Target, secondary thiamine-phosphate synthase enzyme: MTVVTKTFSFQSKGRDDMIDITSNVQDSLTASGLTSGIVIVFVPGSTASITTIEYEPGLLKDFPRAMEKLAPREAHYDHDARWGDGNGHSHVRASTIGPSLVVPFQNGRLMLGTWQQIIFIDFDNRPRSRNVIVQAMGE

Starting minibinder: NKEALIKFLESLIKKKRKEAELLEDMENKSKDEEVRRRLQSKQRSLKDQIEVLWRKIEELRGESGEFSQ

Co-folded model of the target and the binder:
């Protein structure tokens, strides 16, 4: 078994910015030289998440609406009262969705469904640079 | 609209259970002790996340005032 770790970076707009990173993950996997196994996709930070979605205009509206119901921007958060940064909702959203995703691969290709993309989501309030770690394990 | 959120959380649990299965399969294939330990740690993290999601679902269902016979 071989473990290969790759990292890529990009600018995020914040405020539920949803970025299709499928090609970035596949490119990292291809660069690893591994042909079968699993890939772990991880975002360092407490205000962003990795998951899958069908990346189409309807769901790109529906997902933020679901997040607003889960952890409203306008709700009271003890985090905000203590630290004053106004992003308590972003921490709750990120911890609920999770910071990572595990995807199997075969023949050097991610085993995703036809209508399934890997997305990065930045829940924080303002634009920033984010790193994503792609750790492939296998042969 | 609590039902839609509950279905979303249930779908997320399903995804995380599949991920835990993938990690377990990889752990069973690995002979490297450090890799096995990392995979076990990630499996525990997913199980903890699933438990949190179930508690959220229970809270949402309790708020709806459902009755059982």
């Amino acid at each position: 078994m071989t473990v290969v770790t790759k990292t890529f970076s990009f600018q995020s707009k914040g405020r539920d910015d949803m970025i299709d990173i499928t090609s970035n993950v596949q490119d990292s996997l291809t660069a690893s030289g591994l042909t079968s196994g699993i890939v772990i996709v991880f975002v360092p930070g407490s205000t962003a998440s990795i998951t899958t979605i069908e990346y189409e205009p309807g769901l790109l509206k529906d997902f933020p609406r679901a997040m607003e119901k889960l952890a409203p921007r306008e709700a009271h958060y003890d985090h905000d009262a203590r630290w004053g940064d106004g992003n308590g909702h972003s921490h709750v959203r990120a911890s609920t969705i999770g910071p990572s995703l595990v995807v199997p691969f075969q023949n050097g290709r991610l085993m995703l469904g036809t209508w399934q993309q890997i997305i990065f989501i930045d829940f924080d309030n303002r634009p920033r640079s984010r790193n994503v770690i792609v750790q492939a394990m296998g042969e | 609209n609590k039902e839609a959120l509950i279905k979303f959380l249930e779908s997320l649990i399903k995804k995380k259970r599949k991920e835990a299965e993938l990690l377990e399969d990889m752990e069973n294939k690995s002979k490297d002790e450090e890799v096995r330990r990392r995979l076990q740690s990630k499996q525990r993290s997913l199980k903890d996340q699933i438990e949190v999601l179930w508690r959220k679902i229970e809270e949402l269902r309790g708020e709806s005032g459902e009755f059982s016979q």

All structures and outcomes here were computed rather than measured, so experiments might show different effects on binding.

## Step 1: Leu5 and Leu12

The binder received p.Leu5Phe and p.Leu12Lys, both in its first helix. Leu5 had rested against target Lys69 and Leu70, and Leu12 against target Ile97. The pair was predicted to be strongly deleterious, and the starting design remained the parent. The variant could not be placed reliably on the target. A bulky ring may have crowded one site, or a charge may have suited the greasy Ile97 poorly.

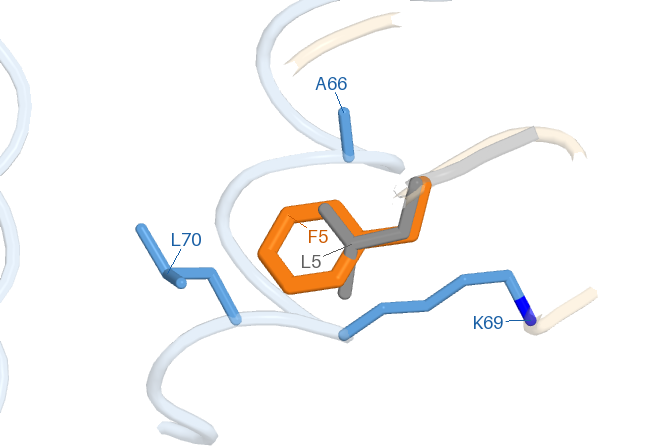
The p.Leu5Phe variant laid onto the parent's pose near target Ala66, Lys69 and Leu70, with the old side chain gray, the new one orange and target residues blue. Dashes in these pictures mark polar contacts in a single prediction; the discussion ignores those that don't recur across predictions.

## Step 2: Glu19, Leu53 and Lys56

This step combined p.Glu19Gln, p.Leu53Ile and p.Lys56Leu. Glu19 had touched target Leu101 and Val102 and hydrogen-bonded to the Val102 backbone. In the binder's second helix, Leu53 had grazed target Thr96 and Lys56 had contacted target Leu70.

The set was predicted to be deleterious and was dropped. Gln19 and Ile53 kept the old contacts, Leu56 only brushed target Leu70 and Thr96, and binder Leu12 gained Thr96. Such small shifts explained little, although a neutral amide may accept a backbone hydrogen bond less well than a carboxylate.

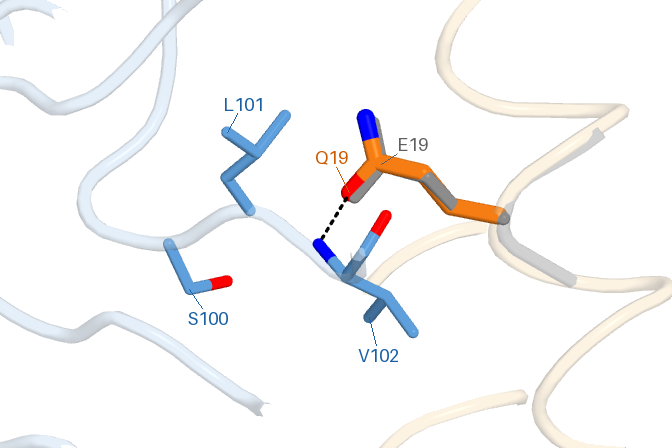
The p.Glu19Gln change beside target Ser100, Leu101 and Val102.

## Step 3: Leu5, Ser30 and Lys42

Next came p.Leu5Val, p.Ser30Tyr and p.Lys42Ile. Leu5 had reached target Lys69 and Leu70, Ser30 in the binder's connecting loop had touched target Met1, and Lys42 had lain against target Ile40.

Predicted to be strongly deleterious, the trio was discarded. Tyr30 and Ile42 kept their partners, but Val5 lost Leu70, and binder Leu22 lost target Val102. Valine was perhaps too short, and both it and isoleucine branch at the beta carbon, which suits helices less well.

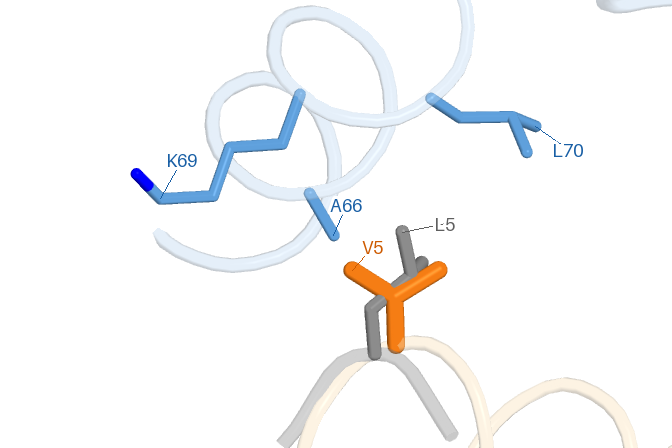
The p.Leu5Val change near target Ala66, Lys69 and Leu70.

## Step 4: Leu5, Lys15 and Leu23

The changes p.Leu5Ile, p.Lys15Arg and p.Leu23Asn all fell in the first helix. Besides Leu5's contacts with target Lys69 and Leu70, they involved Lys15's hydrogen bonds to target Thr52 and Leu23's contact with target Val102.

The result was predicted to be strongly deleterious, leaving the parent in place. No dependable binding arrangement emerged. Putting polar asparagine against a valine plausibly hurt, but the other changes could also have contributed.

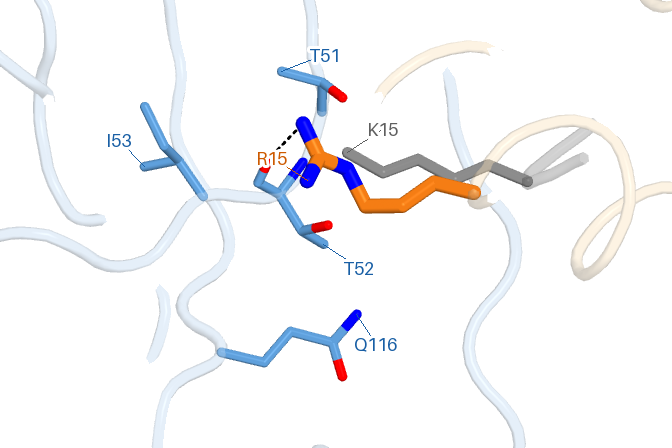
The p.Lys15Arg change with target Thr51, Thr52, Ile53 and Gln116.

## Step 5: Lys2 and Lys15

Two binder lysines were replaced, by p.Lys2Asn and p.Lys15Glu. Lys2, in the N-terminal loop, had no consistent partner, whereas Lys15 had hydrogen-bonded to target Thr52, including its backbone.

This pair was predicted to be beneficial and became the parent. Neither new residue held a steady target contact at this stage, so contacts did not explain the gain. Removing positive charge from a lysine-rich helix may have eased internal repulsion.

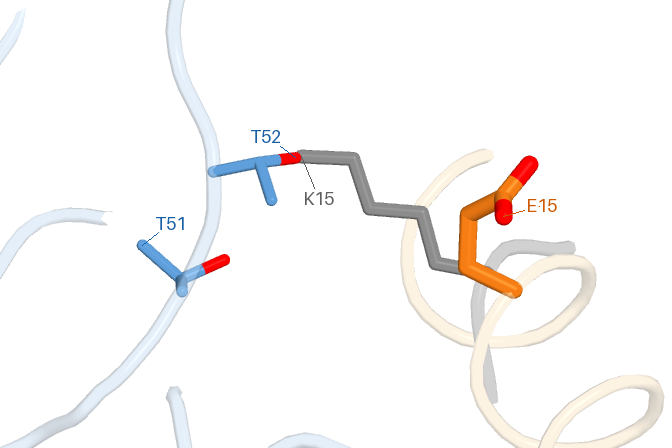
The p.Lys15Glu change next to target Thr51 and Thr52.

## Step 6: Leu5, Met26 and Lys42

Here p.Leu5Pro and p.Met26Ser accompanied p.Lys42Ile. Leu5 had met target Lys69 and Leu70, and Lys42 target Ile40. Met26, late in the first helix, had nestled among target Met1, Gly37, Ile38 and Met137.

The combination was predicted to be strongly deleterious and was abandoned. Its position on the target was uncertain. Proline can distort a helix, and serine could hardly fill methionine's nonpolar niche, so both ends of the first helix may have lost their hold.

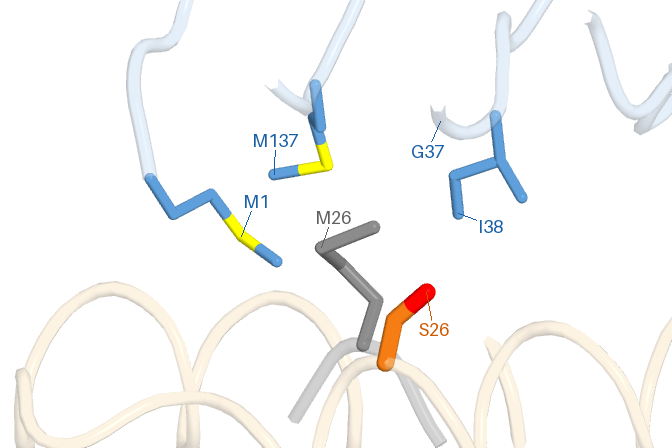
The p.Met26Ser change among target Met1, Gly37, Ile38 and Met137.

## Step 7: Phe8 and Lys42

The step paired p.Phe8Ile with p.Lys42Pro. Phe8 had leaned on Phe63 and Ile97 in the target's helices, and Lys42 on Ile40 in a target strand.

A deleterious effect was predicted, so the parent stood. Ile8 only grazed target Ala66, Pro42 had no steady partner, and binder Met26 lost target Met137. Isoleucine probably lacked the ring's reach, while proline may have kinked the second helix.

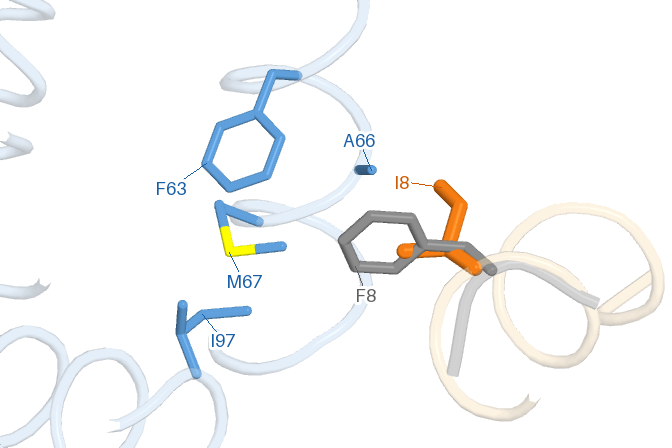
The p.Phe8Ile change near target Phe63, Ala66, Met67 and Ile97.

## Step 8: Glu19 and Gly65

With p.Glu19Ser came p.Gly65Ala. Glu19 had contacted target Leu101 and Val102 and bonded to the latter's backbone, while Gly65, near the binder's C terminus, had no regular partner.

These were predicted to be strongly deleterious and were not kept. Ser19 still touched Val102 but lost Leu101 and the hydrogen bond, and Ala65 stayed out of contact. Binder Glu15 gained a bond to target Thr51 and contact with Leu101, apparently without compensating. Serine was likely too short to reach the backbone.

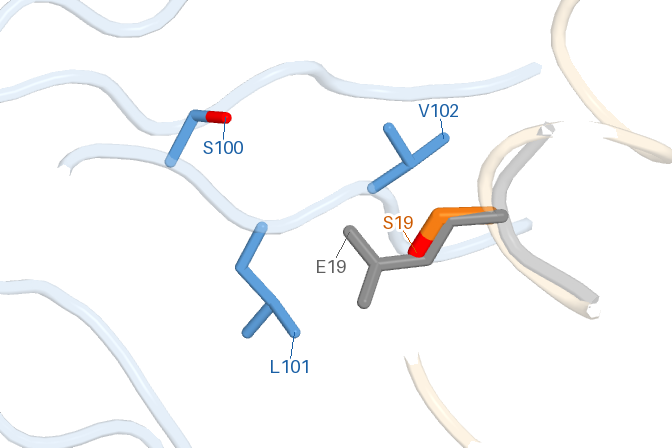
The p.Glu19Ser change beside target Ser100, Leu101 and Val102.

## Step 9: Glu19, Leu22 and Met26

One face of the first helix took p.Glu19Arg, p.Leu22Asn and p.Met26Gly. Glu19 had bonded to the target's Val102 backbone, Leu22 had covered target Ile38, Val102 and Pro104, and Met26 had sat by target Met1, Gly37, Ile38 and Met137.

Together they were predicted to be strongly deleterious, and the parent was retained. No trustworthy complex was obtained. Losing a hydrogen-bond acceptor and two hydrophobic side chains probably left little to grip the target's strands.

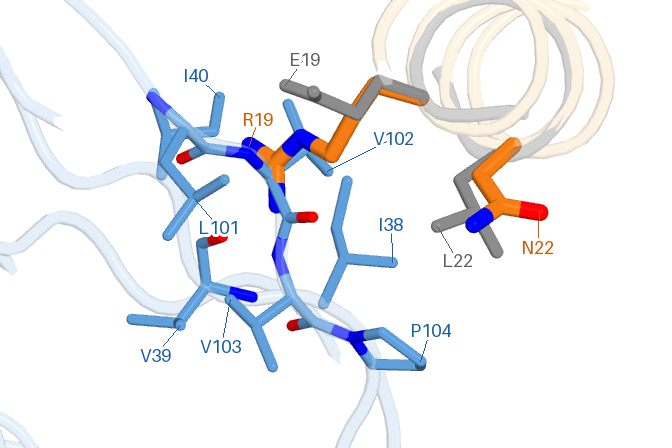
The variant with p.Glu19Arg and p.Leu22Asn laid onto the parent's pose, near target Ile38 to Ile40 and Leu101 to Pro104.

## Step 10: Ala4, Glu19 and Lys56

This variant carried p.Ala4Leu, p.Glu19Asp and p.Lys56Ile. Ala4 had lacked a steady partner, Glu19 had engaged target Leu101 and Val102, and Lys56 had touched target Leu70.

The three were predicted to be beneficial and were carried forward. Leu4 reached target Asp62, Arg65 and Ala66, Asp19 preserved the old contacts and backbone bond, and Ile56 just brushed target Thr96. Binder Leu5 gained target Ala66, and Phe8 traded target Ile97 for Leu59 and Asp62. Binder Leu23 and Leu53 lost target Ile40 and Thr96, respectively. Broader coverage of the target helix was a plausible cause, though no change was isolated.

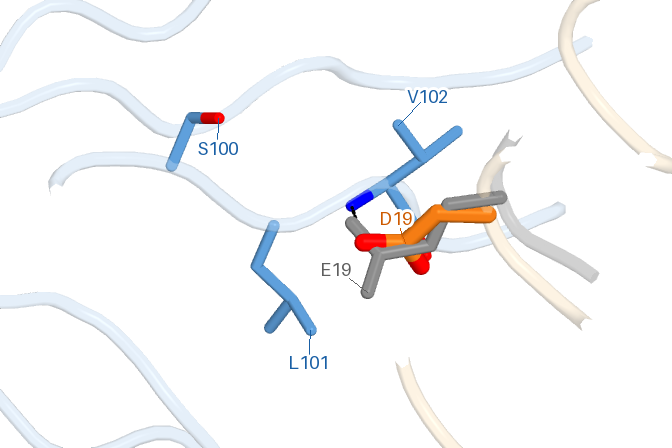
The p.Glu19Asp change beside target Ser100, Leu101 and Val102.

## Step 11: Phe8 and Leu12

Two nonpolar residues were exchanged through p.Phe8Met and p.Leu12Ile. Phe8 had spanned target Leu59, Asp62, Phe63 and Ala66, and Leu12 had rested on target Ile97.

The exchange was predicted to be deleterious and was set aside. Met8 retained only Phe63 and Ala66, and Ile12 scarcely reached Ile97. Binder Leu4 lost target Arg65, and binder Glu15 no longer lay against target Thr51. Shape seemed to matter here as well as hydrophobicity.

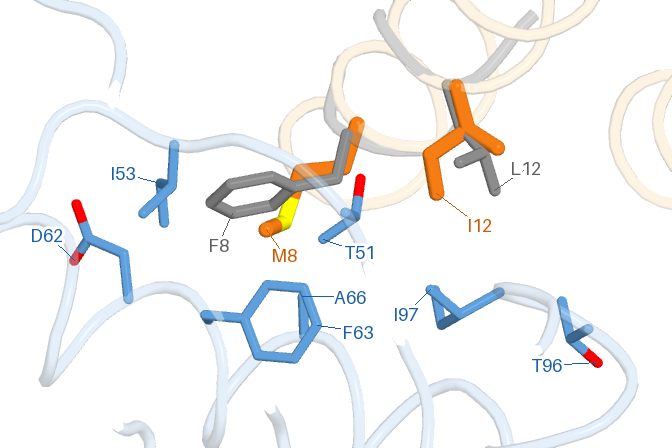
The changes p.Phe8Met and p.Leu12Ile with target Thr51, Ile53, Asp62, Phe63, Ala66, Thr96 and Ile97.

## Step 12: Lys42, Arg44 and Gln49

The second helix received p.Lys42Leu, p.Arg44Gln and p.Gln49Arg. Only Lys42 had held a steady contact, with target Ile40.

This set, predicted to be beneficial, became the new parent. Leu42 only skimmed Ile40 and Gln44 had no partner, but Arg49 hydrogen-bonded to target Ser95, including its backbone. Binder Lys18 gained a bond to the target's Val102 backbone, and binder Leu23 regained target Ile40. Arginine's length and multiple donors may have given the second helix a polar anchor, though the changes shared the credit.

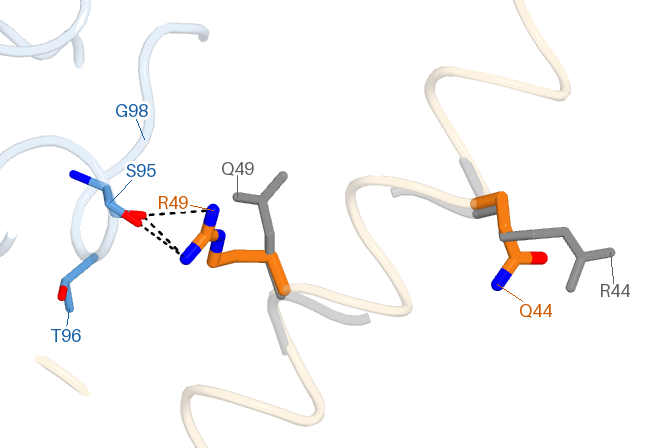
The changes p.Gln49Arg and p.Arg44Gln, shown with target Ser95, Thr96 and Gly98.

## Step 13: Ser30, Arg38 and Ser45

The next changes were p.Ser30Thr, p.Arg38Asn and p.Ser45Ala. Ser30 had touched target Met1, while the two second-helix residues had no consistent partners.

The outcome was predicted to be neutral, and the parent stayed. Thr30 kept Met1, and Asn38 and Ala45 remained uninvolved, suggesting that these peripheral sites had some latitude.

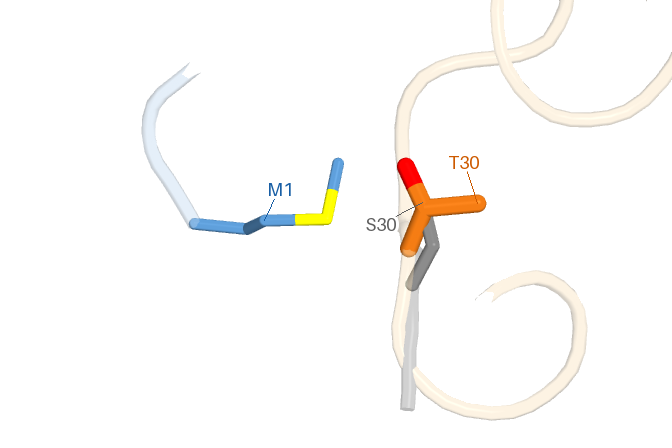
The p.Ser30Thr change next to target Met1.

## Step 14: Glu3, Gly65 and Phe67

Alanines were introduced near the binder's ends by p.Glu3Ala, p.Gly65Ala and p.Phe67Ala. None of the old residues had steadily touched the target.

All three together were predicted to be neutral and were not adopted. The alanines made no steady contacts either. Since p.Gly65Ala was tolerated here, p.Glu19Ser became the likelier culprit in step 8.

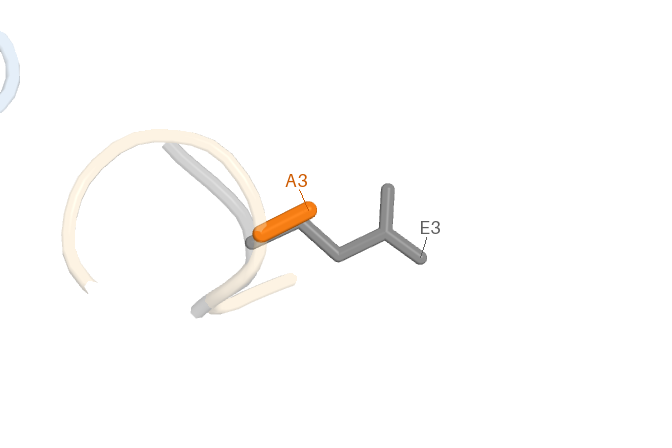
The p.Glu3Ala change, with no target residue close enough to draw.

## Step 15: Val52 and Ser68

This step joined p.Val52Met, in the second helix, with p.Ser68Ala, in the tail. Neither site had a regular target partner.

The pair was predicted to be neutral, so the parent continued. Met52 reached target Thr96, while Ala68 stayed free. Binder Arg49 gained target Gly98 but kept only its backbone bond to target Ser95. The gains and the loss may have cancelled.

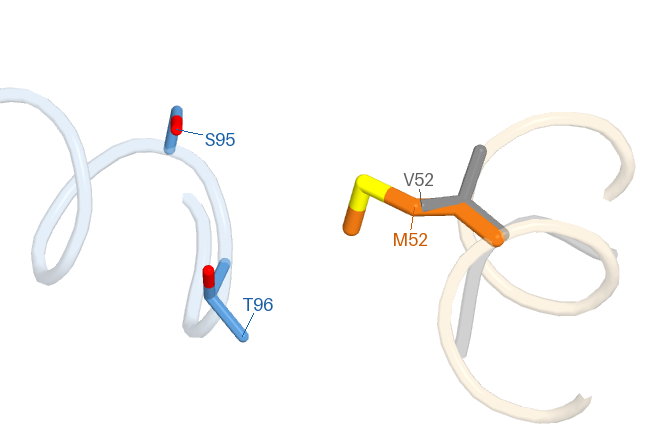
The p.Val52Met change near target Ser95 and Thr96.

## Step 16: Leu4 and Leu22

Aromatic rings entered the first helix through p.Leu4Phe and p.Leu22Phe. Leu4 had contacted target Asp62 and Ala66, and Leu22 target Ile38, Val102 and Pro104.

They were predicted to be deleterious and were left behind. Phe4 kept its partners, but Phe22 lost Ile38. Binder Phe8 shifted from target Leu59, Asp62 and Ala66 toward Met67 and Ile97, and binder Asn1 gained a backbone bond to target Lys69. The added bulk may have nudged the helix out of its seat.

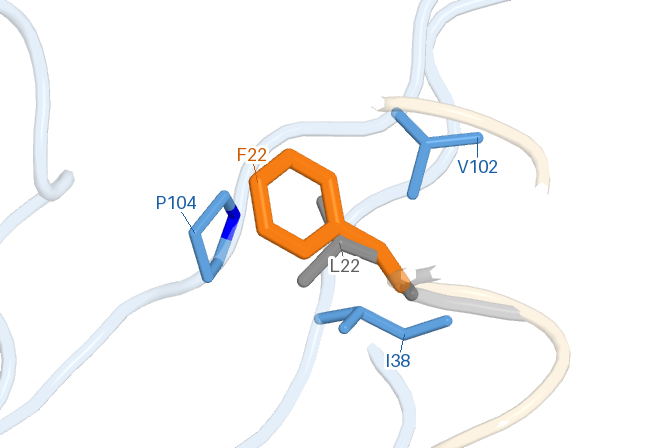
The p.Leu22Phe change against target Ile38, Val102 and Pro104.

## Step 17: Ser30 and Arg49

Here p.Ser30Thr was combined with p.Arg49Phe. Ser30 had touched target Met1, and Arg49 had hydrogen-bonded to target Ser95.

The prediction was strongly deleterious, and the parent was unchanged. The variant had no well-defined place on the target. Because Thr30 had been tolerated in step 13, Phe49 was the probable cause, putting a bulky ring without hydrogen-bond donors at a polar site.

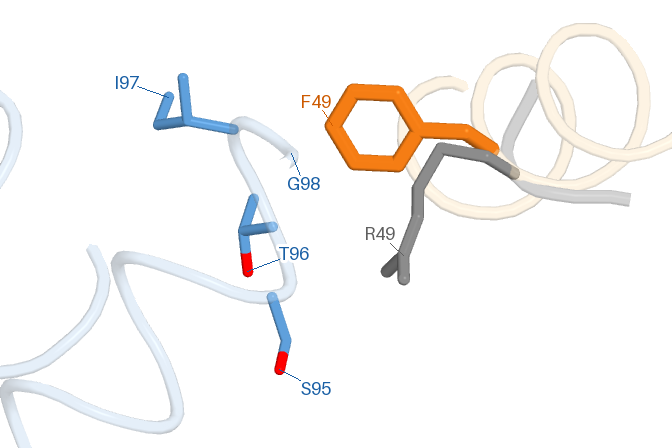
The p.Arg49Phe change near target Ser95, Thr96, Ile97 and Gly98.

## Step 18: Leu22 and Arg49

The changes p.Leu22Arg and p.Arg49Glu involved both helices. Leu22 had covered target Ile38, Val102 and Pro104, and Arg49 had bonded to target Ser95.

This variant was predicted to be strongly deleterious and was passed over. Arg22 bonded to the Val102 backbone but lost Ile38, and Glu49 merely grazed target Gly98 and Pro99. Binder Leu4 lost target Asp62 and Ala66, and binder Leu5 lost Ala66 too. New contacts from binder Asn1 to target Lys69 and binder Leu53 to target Thr96 apparently fell short. Arginine probably suited the nonpolar patch poorly, and glutamate could not replace the donors facing Ser95.

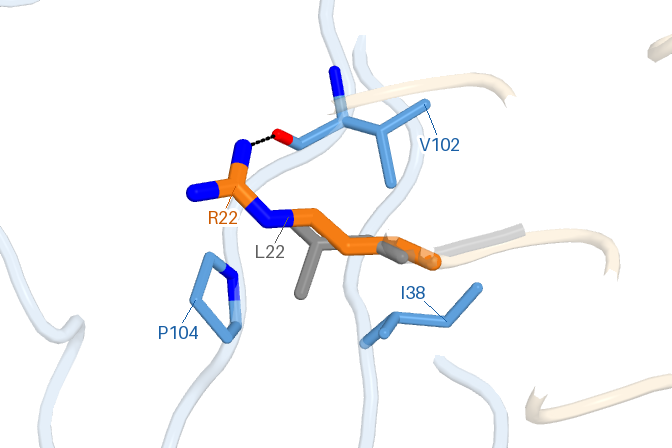
The p.Leu22Arg change against target Ile38, Val102 and Pro104.

## Step 19: Asn2 and Asp19

The binder took p.Asn2Tyr and p.Asp19Phe. In this parent, Asn2 had hydrogen-bonded to target Lys69, while Asp19 had touched target Leu101 and Val102 and bonded to the Val102 backbone.

Both together were predicted to be strongly deleterious, and neither was kept. The complex could not be modelled with confidence. Phe19 could not accept the backbone bond, a likely reason, although Tyr2 may have contributed.

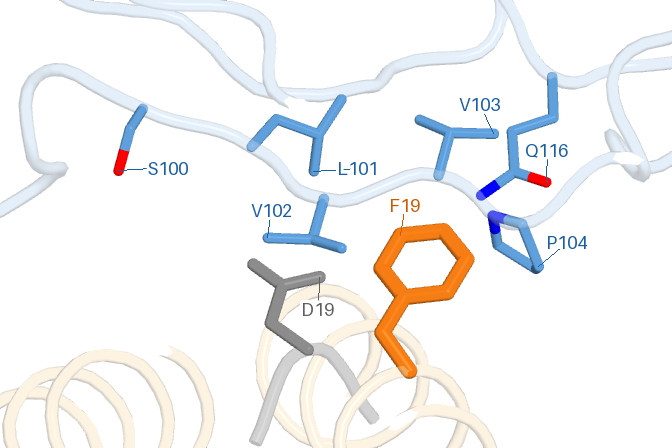
The p.Asp19Phe change near target Ser100 to Pro104 and Gln116.

## What the predictions favored

The best design came from step 12 and combined the changes from steps 5, 10 and 12. It was predicted to be far better than the start, with a confidently modelled interface.

Final minibinder: NNELLIKFLESLIKEKRKDAELLEDMENKSKDEEVRRRLQSLQQSLKDRIEVLWRIIEELRGESGEFSQ

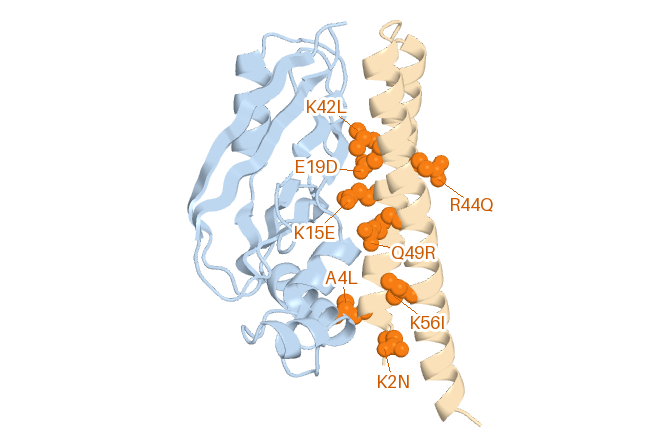
The whole final complex, with the target pale blue, the binder pale orange and side chains differing from the start as orange spheres.

The predictions favored a first helix with nonpolar anchors at both ends. Binder Leu4, Leu5 and Phe8 covered the target helix from Leu59 to Leu70, with Leu12 on target Ile97. Binder Leu22, Leu23 and Met26 covered the patch formed by target Ile38, Ile40, Val102, Pro104 and Met137.

Between these anchors, the models favored polar side chains meeting the target's backbone. An acidic residue at binder position 19 faced target Val102, supported by binder Lys18. Binder Glu15 bonded to target Thr51 and Thr52 in the final model, and binder Lys16 to target Ile97. From the second helix, Arg49 offered long-reaching donors to target Ser95.

Most changes were tested in groups, so individual preferences remained inferences. The predictions argued against shrinking, enlarging or charging the nonpolar anchors, putting proline in the helices, removing the acid at binder position 19, or placing an aromatic or acidic residue at 49. The binder's tail and other sites without steady target contacts appeared the most forgiving.